# Reading a nanobody interface on ribosomal protein bS20

The target is bS20, a protein of the small subunit of the bacterial ribosome. Every structure and binding effect described here is computed rather than measured.

Target sequence: MAHSKSAKKRIRQNEKRRLHNKALRSAAKTAIKKVMSAIEEGNLEEAKKLLPYAQKKIDKACKRNVIHKNNGARKKSRLYRLVQSISESKEES

Starting nanobody: QVQLQESGGGLVQAGGSLRLSCAASGSDGRFLREDWDRQAPGKQRELVATIYRRGTTRYADSVKGRFTISRDNAKNTVYLQMNSLKPEDTAVYYCNAIVMYPDLPYDEYWGQGTQVTVSS

Predicted complex (target, then binder):
């Protein structure tokens, strides 16, 4: 018989894993989008507040191998530097 | 790459007005912030006005109430309307942009500058 209890369990587990991985990717994307939206509005205090949350979601996706670690590190570095660049510059003096 | 071209500078008497333009071309990146800076001879460059992608503006205290930054998205052009000009406003004015590309790299671009001279 092609579909045993063991095969049905494997199908359910694969679908559960797929949905969880999608949720991790989506959470990281959403967190980054929130930081970017704050930057585009010039709301620098909000961008700084949202940055640690976005870093956490990127890290969680990386830890679960949903985003490659090199890719996650690059996203974090770029996002951090962008927030710093927008915040520090001549407007702070 | 993005290219910024300033125009509209010149000689004007105190109390007069000028409108500077900064036309952008070249890139399909996402403009996050555009600035006008100025530099008088022997002085450090100072930020004059900022406009963010969604329209929020900020001004140096020395120009508040006299200068207005605005953007025409259809022309990819940023303007600086300068009213009630003073000799102290004499400087080379530069436009500057922070542009983001896909996957979050960003660059800063500067124009070549346009001279504004305000005579008494």
């Amino acid at each position: 018989m092609a579909h045993s209890k063991s095969a049905k369990k494997r199908i359910r587990q694969n679908e559960k894993r797929r949905l969880h991985n999608k949720a991790l990717r989506s959470a990281a994307k959403t967190a980054i989008k929130k930081v970017m939206s704050a930057i585009e509005e010039g709301n620098l205090e909000e961008a700084k507040k949202l940055l640690p949350y976005a870093q956490k979601k990127i890290d969680k996706a990386c830890k679960r191998n949903v985003i490659h670690k090199n890719n996650g590190a690059r996203k974090k570095s770029r996002l951090y530097r962008l927030v710093q660049s927008i915040s520090e510059s001549k407007e702070e003096s | 790459q993005v290219q910024l071209q300033e125009s509209g500078g010149g000689l004007v008497q105190a109390g007069g007005s000028l409108r500077l333009s900064c036309a952008a071309s070249g890139s399909d990146g996402r403009f996050l912030r555009e600035d006008w800076d100025r530099q008088a001879p022997g002085k450090q460059r100072e930020l004059v006005a900022t406009i963010y992608r969604r329209g929020t503006t900020r001004y140096a205290d020395s120009v508040k109430g006299r200068f207005t930054i605005s953007r025409d998205n259809a022309k990819n052009t940023v303007y600086l309307q300068m009213n009630s000009l003073k000799p102290e406003d004499t400087a080379v004015y530069y436009c500057n942009a922070i542009v983001m590309y896909p996957d979050l790299p960003y660059d800063e671009y500067w124009g070549q500058g346009t001279q504004v001279t305000v005579s008494s």

Numbering runs sequentially along each chain, not by an antibody scheme.

The starting design sits against two helical stretches of the target. Binder Arg30 in CDR1 and Arg54 in CDR2 form salt bridges with target Glu40, and Arg54 also pairs with Glu41. From CDR3, Leu104 lies among target Ile32, Met36, Lys75, Arg78 and Leu79, while the binder's Tyr106 covers target Arg81, Leu82 and Ser85. This design is our first running best.

## 1. R58F and L104D

If we introduce R58F and L104D, what we see is far looser predicted binding. No reliable pose emerges. Framework-adjacent Arg58 had hydrogen bonded to the backbone of target Gly42, which a phenylalanine side chain cannot do. Aspartate at 104 puts a charge where leucine met largely nonpolar surface. Either replacement could be responsible.

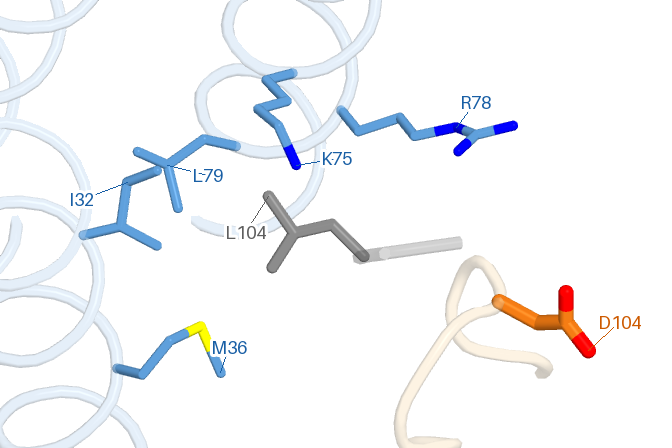
L104D overlaid on the earlier pose near target Ile32, Met36 and Leu79, with the old side chain gray, the new one orange and target residues blue. Each close-up shows one of several predicted models, with close polar atoms joined by dashes; only those that persist from model to model count as bonds in the text.

## 2. R54S and Y106L

Against the running best, the R54S and Y106L variant loses heavily on predicted affinity. The binder cannot be placed with confidence. Serine has neither the reach nor the charge for Arg54's salt bridges to target Glu40 and Glu41, and leucine removes the ring over target Leu82. I suspect the lost charge, though this pair cannot establish that.

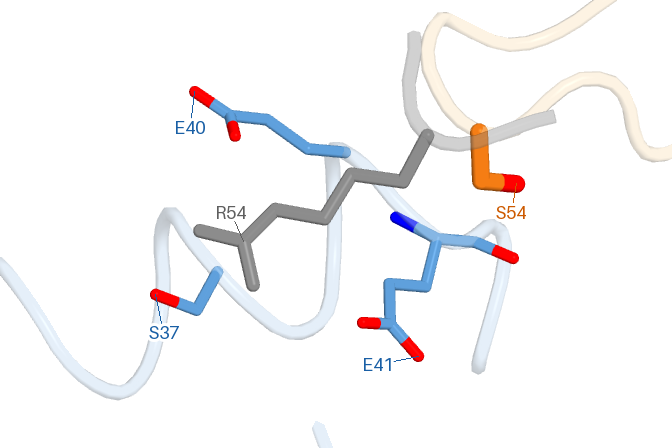
R54S beside target Ser37, Glu40 and Glu41.

## 3. L32M and L104I

Modeling suggests that, with L32M and L104I, the binder loses affinity. Met32 in CDR1 keeps target Glu40 and finds Ile39, but gives up Met36 and Leu82. The binder's Ile104 retains only target Lys75. Both positions remain hydrophobic, so shape probably matters: isoleucine branches nearer the backbone and may fill the hollow less well.

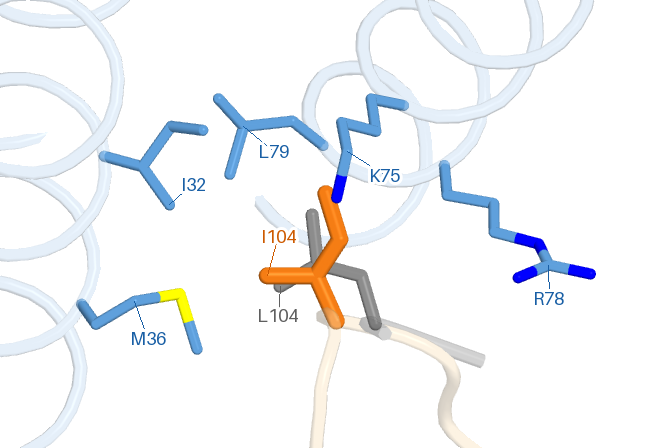
L104I among target Ile32, Met36, Lys75, Arg78 and Leu79.

## 4. Y52R and Y106R

Y52R and Y106R, when placed in the running best, leave predicted binding about where it was. The pose changes, however. In CDR2, Arg52 leaves target Glu41, Gly42 and Leu44 for Gln84 and Glu88. The binder's Arg106 lies against target Ile39, Leu82 and Ser85, hydrogen bonding to Ser85 and Ser89. This alternative arrangement offers no advantage, and we keep the starting design.

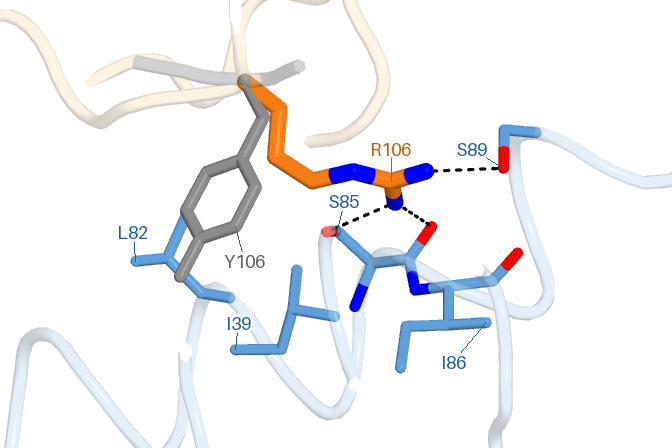
Y106R near target Ile39, Leu82, Ser85 and Ser89, with the old binder overlaid on the new pose.

## 5. T56S and Y106M

Should the binder carry T56S and Y106M, its affinity is expected to hold steady. Ser56 in CDR2 preserves threonine's hydrogen bond to the backbone of target Glu41. Methionine at 106 lets go of target Arg81 but still covers Leu82 and Ser85, so a ring seems dispensable here. Neither replacement is retained.

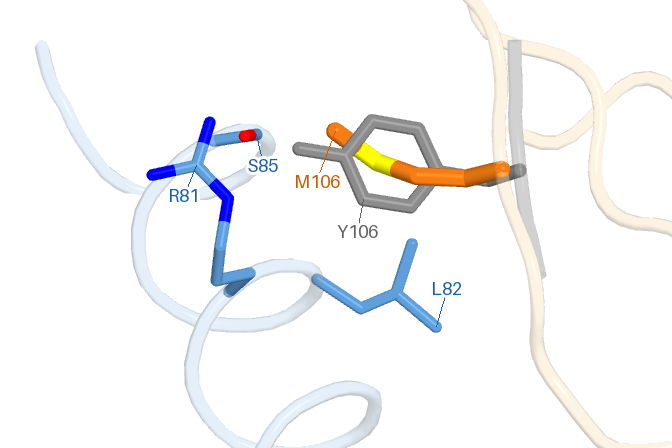
Y106M beside target Arg81, Leu82 and Ser85.

## 6. Y52H and R54H

For Y52H with R54H, the predicted consequence for complex formation is a large loss. The pose becomes uncertain. Histidine is shorter than arginine and mostly neutral, a poor substitute opposite target Glu40 and Glu41. At 52 it offers a smaller, more polar ring to target Leu44, which may add to the cost.

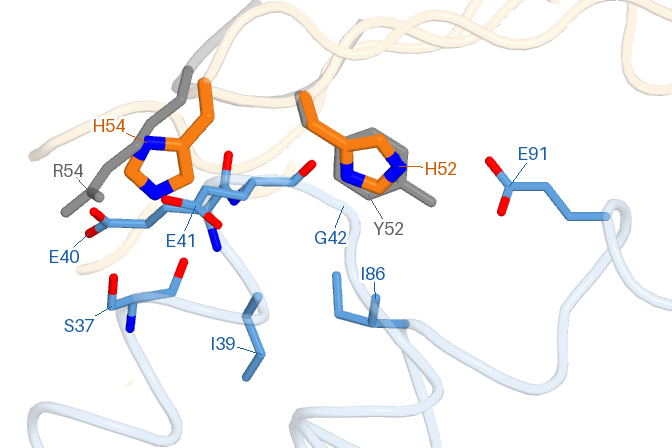
Y52H and R54H overlaid on the earlier pose near target Glu40, Glu41 and Gly42.

## 7. Y52F and P105E

If we introduce Y52F and P105E, we see tighter predicted binding. Phe52 stays against target Gly42 and Leu44, though it drops Glu41. In CDR3, Glu105 keeps proline's contact with target Arg78 and adds a salt bridge to it, while binder Met100 gains target Leu82. The charge pair is an attractive explanation, but it is not isolated. Both replacements enter the running best.

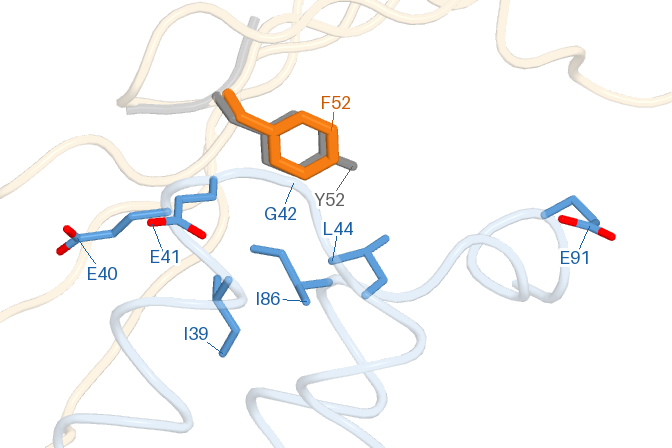
Y52F near target Glu41, Gly42 and Leu44.

## 8. R30E and L104Y

Against the running best, the R30E and L104Y variant loses on computed affinity. Glu30 turns a salt bridge with target Glu40 into a close approach of like charges. Tyr104 touches target Ile32 and Met36 but loses Lys75, Arg78 and Leu79, perhaps because the ring is too bulky. A new contact from binder Arg33 to target Lys90 does not compensate.

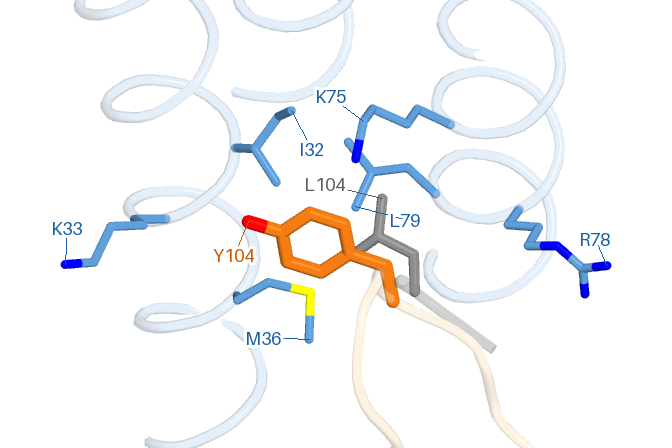
L104Y among target Ile32, Met36, Lys75, Arg78 and Leu79.

## 9. R30H and R33D

Modeling suggests that, with R30H and R33D, the binder loses much of its affinity. There is no trustworthy pose to inspect. Arg30 had paired with target Glu40, while Arg33, also in CDR1, rested on target Ile86 and hydrogen bonded to its backbone. Histidine and aspartate probably lack the reach and chemistry for these jobs.

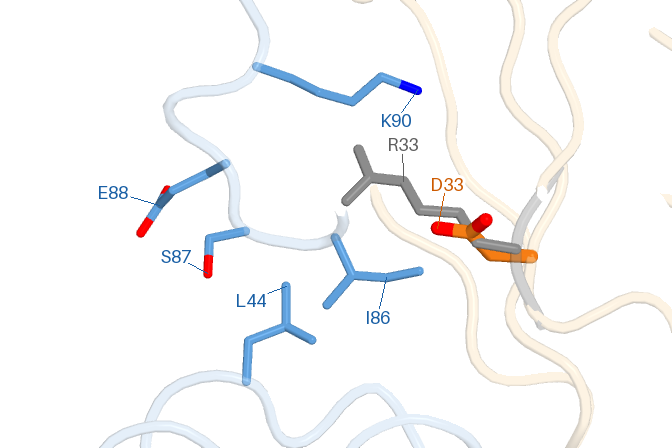
R33D overlaid on the earlier pose near target Leu44, Ile86 and Glu88.

## 10. F52L and R54N

F52L and R54N, placed in the running best, shift predicted binding sharply for the worse. The binder finds no convincing placement. Leucine removes the flat ring over target Gly42 and Leu44, and asparagine, although polar, cannot replace the salt bridge to target Glu40.

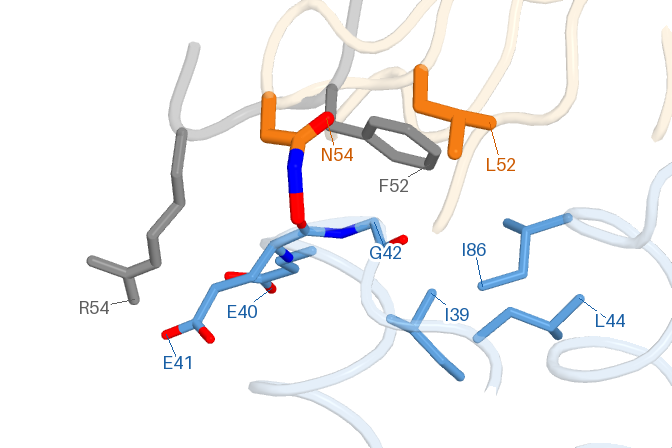
F52L and R54N near target Glu40, Glu41, Gly42 and Leu44.

## 11. F52S and R54Y

Should the binder carry F52S and R54Y, its affinity is expected to fall steeply. The model settles on no dependable pose. Serine offers target Leu44 little surface, and tyrosine brings bulk without charge to target Glu40. Losing Arg54 is a recurring suspect, though always alongside another replacement.

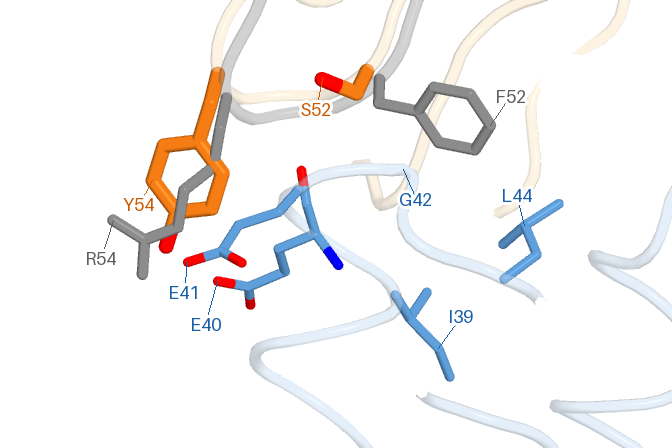
F52S and R54Y overlaid on the earlier pose near target Glu40, Glu41 and Leu44.

## 12. R33Q and D103F

For R33Q with D103F, the predicted consequence for binding is a loss. Gln33 still touches target Ile86 but no longer hydrogen bonds to its backbone. In CDR3, Phe103 keeps the main-chain hydrogen bond to target Arg78, yet removes a negative charge near a basic helix. Either could outweigh the new contacts between binder Thr50 and target Lys90.

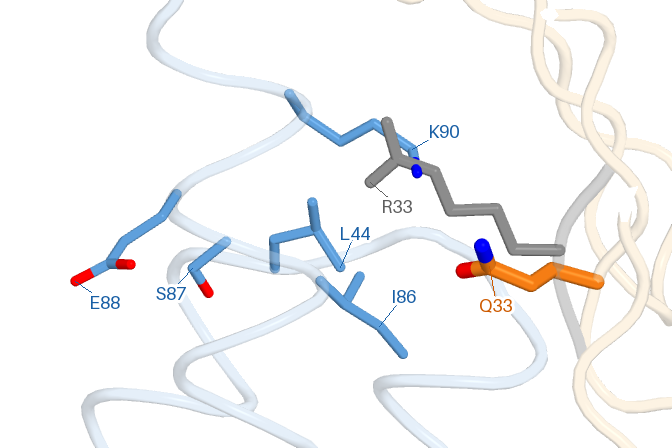
R33Q near target Leu44, Ile86 and Lys90.

## 13. M100N and E108R

If we introduce M100N and E108R, we see tighter predicted binding. Methionine had rested on target Met36 and Leu82, whereas Asn100 only grazes Met36. Later in CDR3, Arg108 trades a salt bridge with target Lys90 for a hydrogen bond to the backbone of target Ser85. These contacts do not readily explain the gain. Both replacements are carried forward.

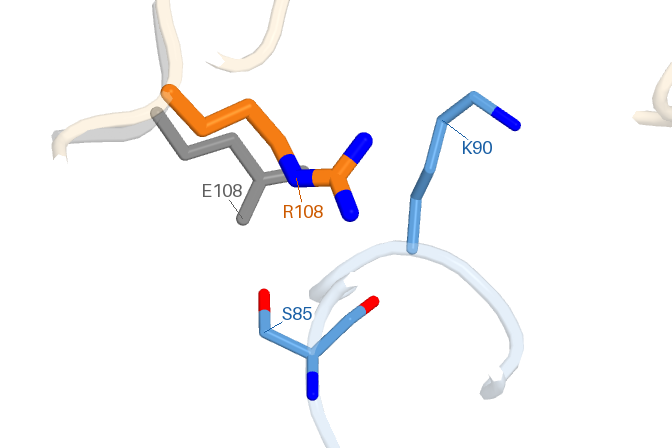
E108R with target Ser85 and Lys90.

## 14. R30Q and T56V

Against the running best, the R30Q and T56V variant loses on predicted affinity. Gln30 scarcely reaches target Glu40, and the salt bridge disappears. Val56 touches target Glu41 but lacks a hydroxyl to bond to its backbone. Since serine preserved that bond in variant 5, the hydroxyl may be what counts at 56.

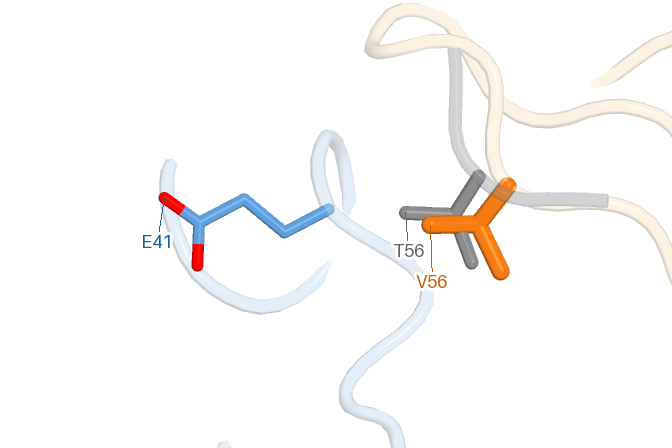
T56V beside target Glu41.

## 15. F52V and Y106N

Modeling suggests that, with F52V and Y106N, the binder suffers a large loss of affinity. No pose is well supported. Both replacements shrink aromatic side chains, one covering target Glu41, Gly42 and Leu44, the other Arg81, Leu82 and Ser85. Too little surface probably remains, and this time Arg54 is intact.

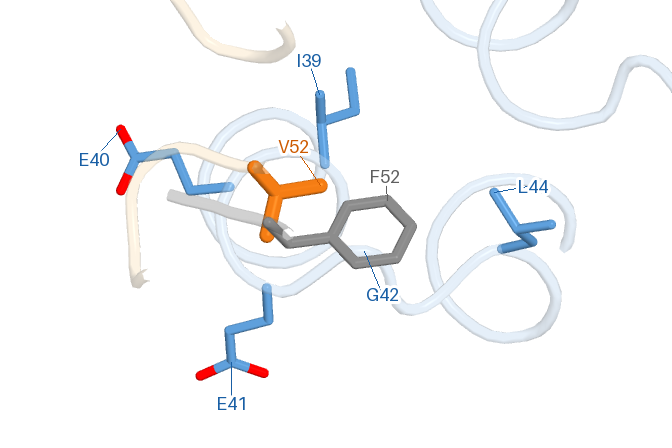
F52V near target Glu41, Gly42 and Leu44.

## 16. R30V and R53D

R30V and R53D, placed in the running best, shift predicted binding very unfavorably. Val30 is left with a marginal contact to target Glu40. Asp53 in CDR2 keeps the main-chain hydrogen bond to Glu40 but sets a negative charge beside it. CDR3 contacts also reshuffle: Glu105 gains a salt bridge to target Arg74, while Ile98 loses target Ile86. Exchanging attraction for repulsion at Glu40 is the likeliest cause.

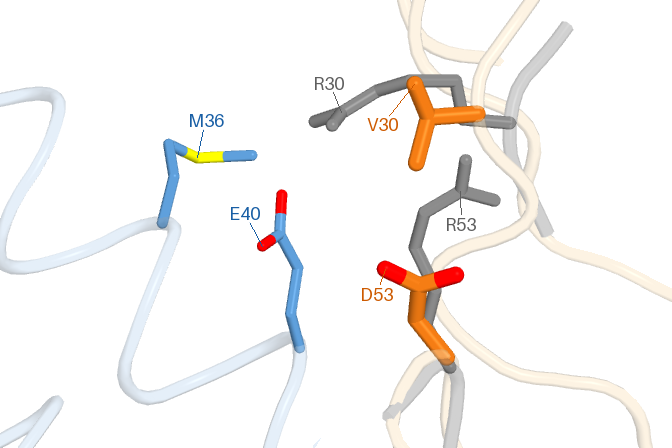
R30V and R53D near target Met36 and Glu40.

## 17. R53L and Y106H

Should the binder carry R53L and Y106H, its affinity is expected to rise. Leu53 still rests on target Glu40, although the main-chain hydrogen bond goes, so this position apparently needs no positive charge. His106 keeps target Arg81, Leu82 and Ser85, exchanging a hydrogen bond to the Arg81 backbone for one to Ser85. The credit cannot be divided, and both replacements are kept.

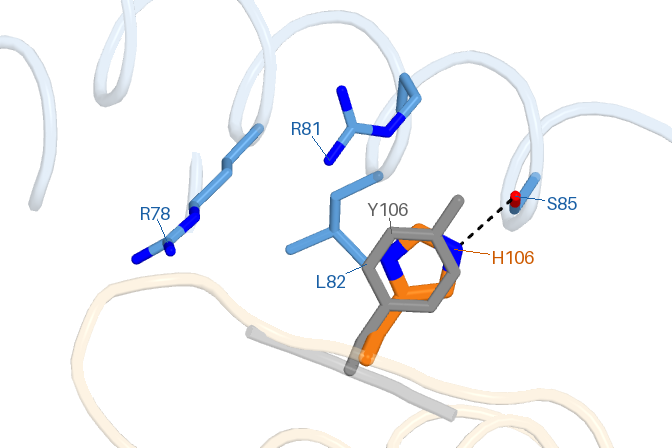
Y106H beside target Arg78, Arg81, Leu82 and Ser85.

## The resulting design

Variant 17 is the overall best, carrying Y52F, R53L, M100N, P105E, Y106H and E108R. Its interface is modeled with confidence, and it is predicted to bind far better than the start.

Final sequence: QVQLQESGGGLVQAGGSLRLSCAASGSDGRFLREDWDRQAPGKQRELVATIFLRGTTRYADSVKGRFTISRDNAKNTVYLQMNSLKPEDTAVYYCNAIVNYPDLEHDRYWGQGTQVTVSS

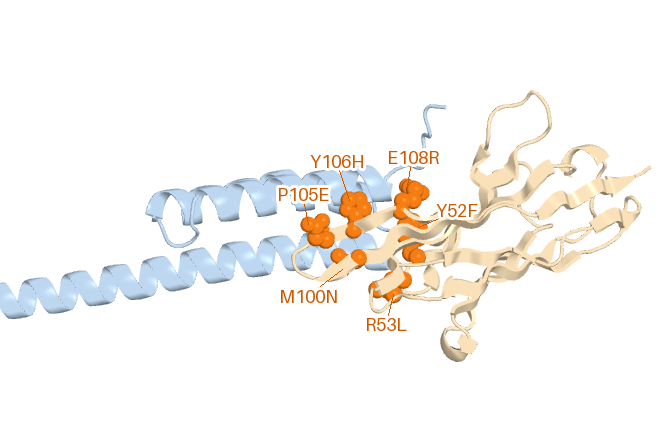
The final complex, with the target pale blue, the binder pale orange and side chains that differ from the start as orange spheres.

## What this target wants

Because replacements came in pairs, these preferences are inferences. The predictions favor arginines at binder positions 30 and 54, facing target Glu40 and Glu41, and leucine at 53. Nearby, they favor phenylalanine at 52 over target Gly42 and Leu44. Thr56, Arg58, Arg33 and Arg108 supply hydrogen bonds to the target's backbone.

Against the target's nonpolar surface, the models prefer leucine at binder positions 32 and 104. Glutamate at 105 complements target Arg78, and 106 suits a side chain that covers target Leu82 and Ser85, with histidine in the best design.

The predictions argue against acids beside target Glu40, removing Arg30, Arg33 or Arg54, small side chains at 52, and charged, bulky or differently branched substitutes for the binder's Leu104.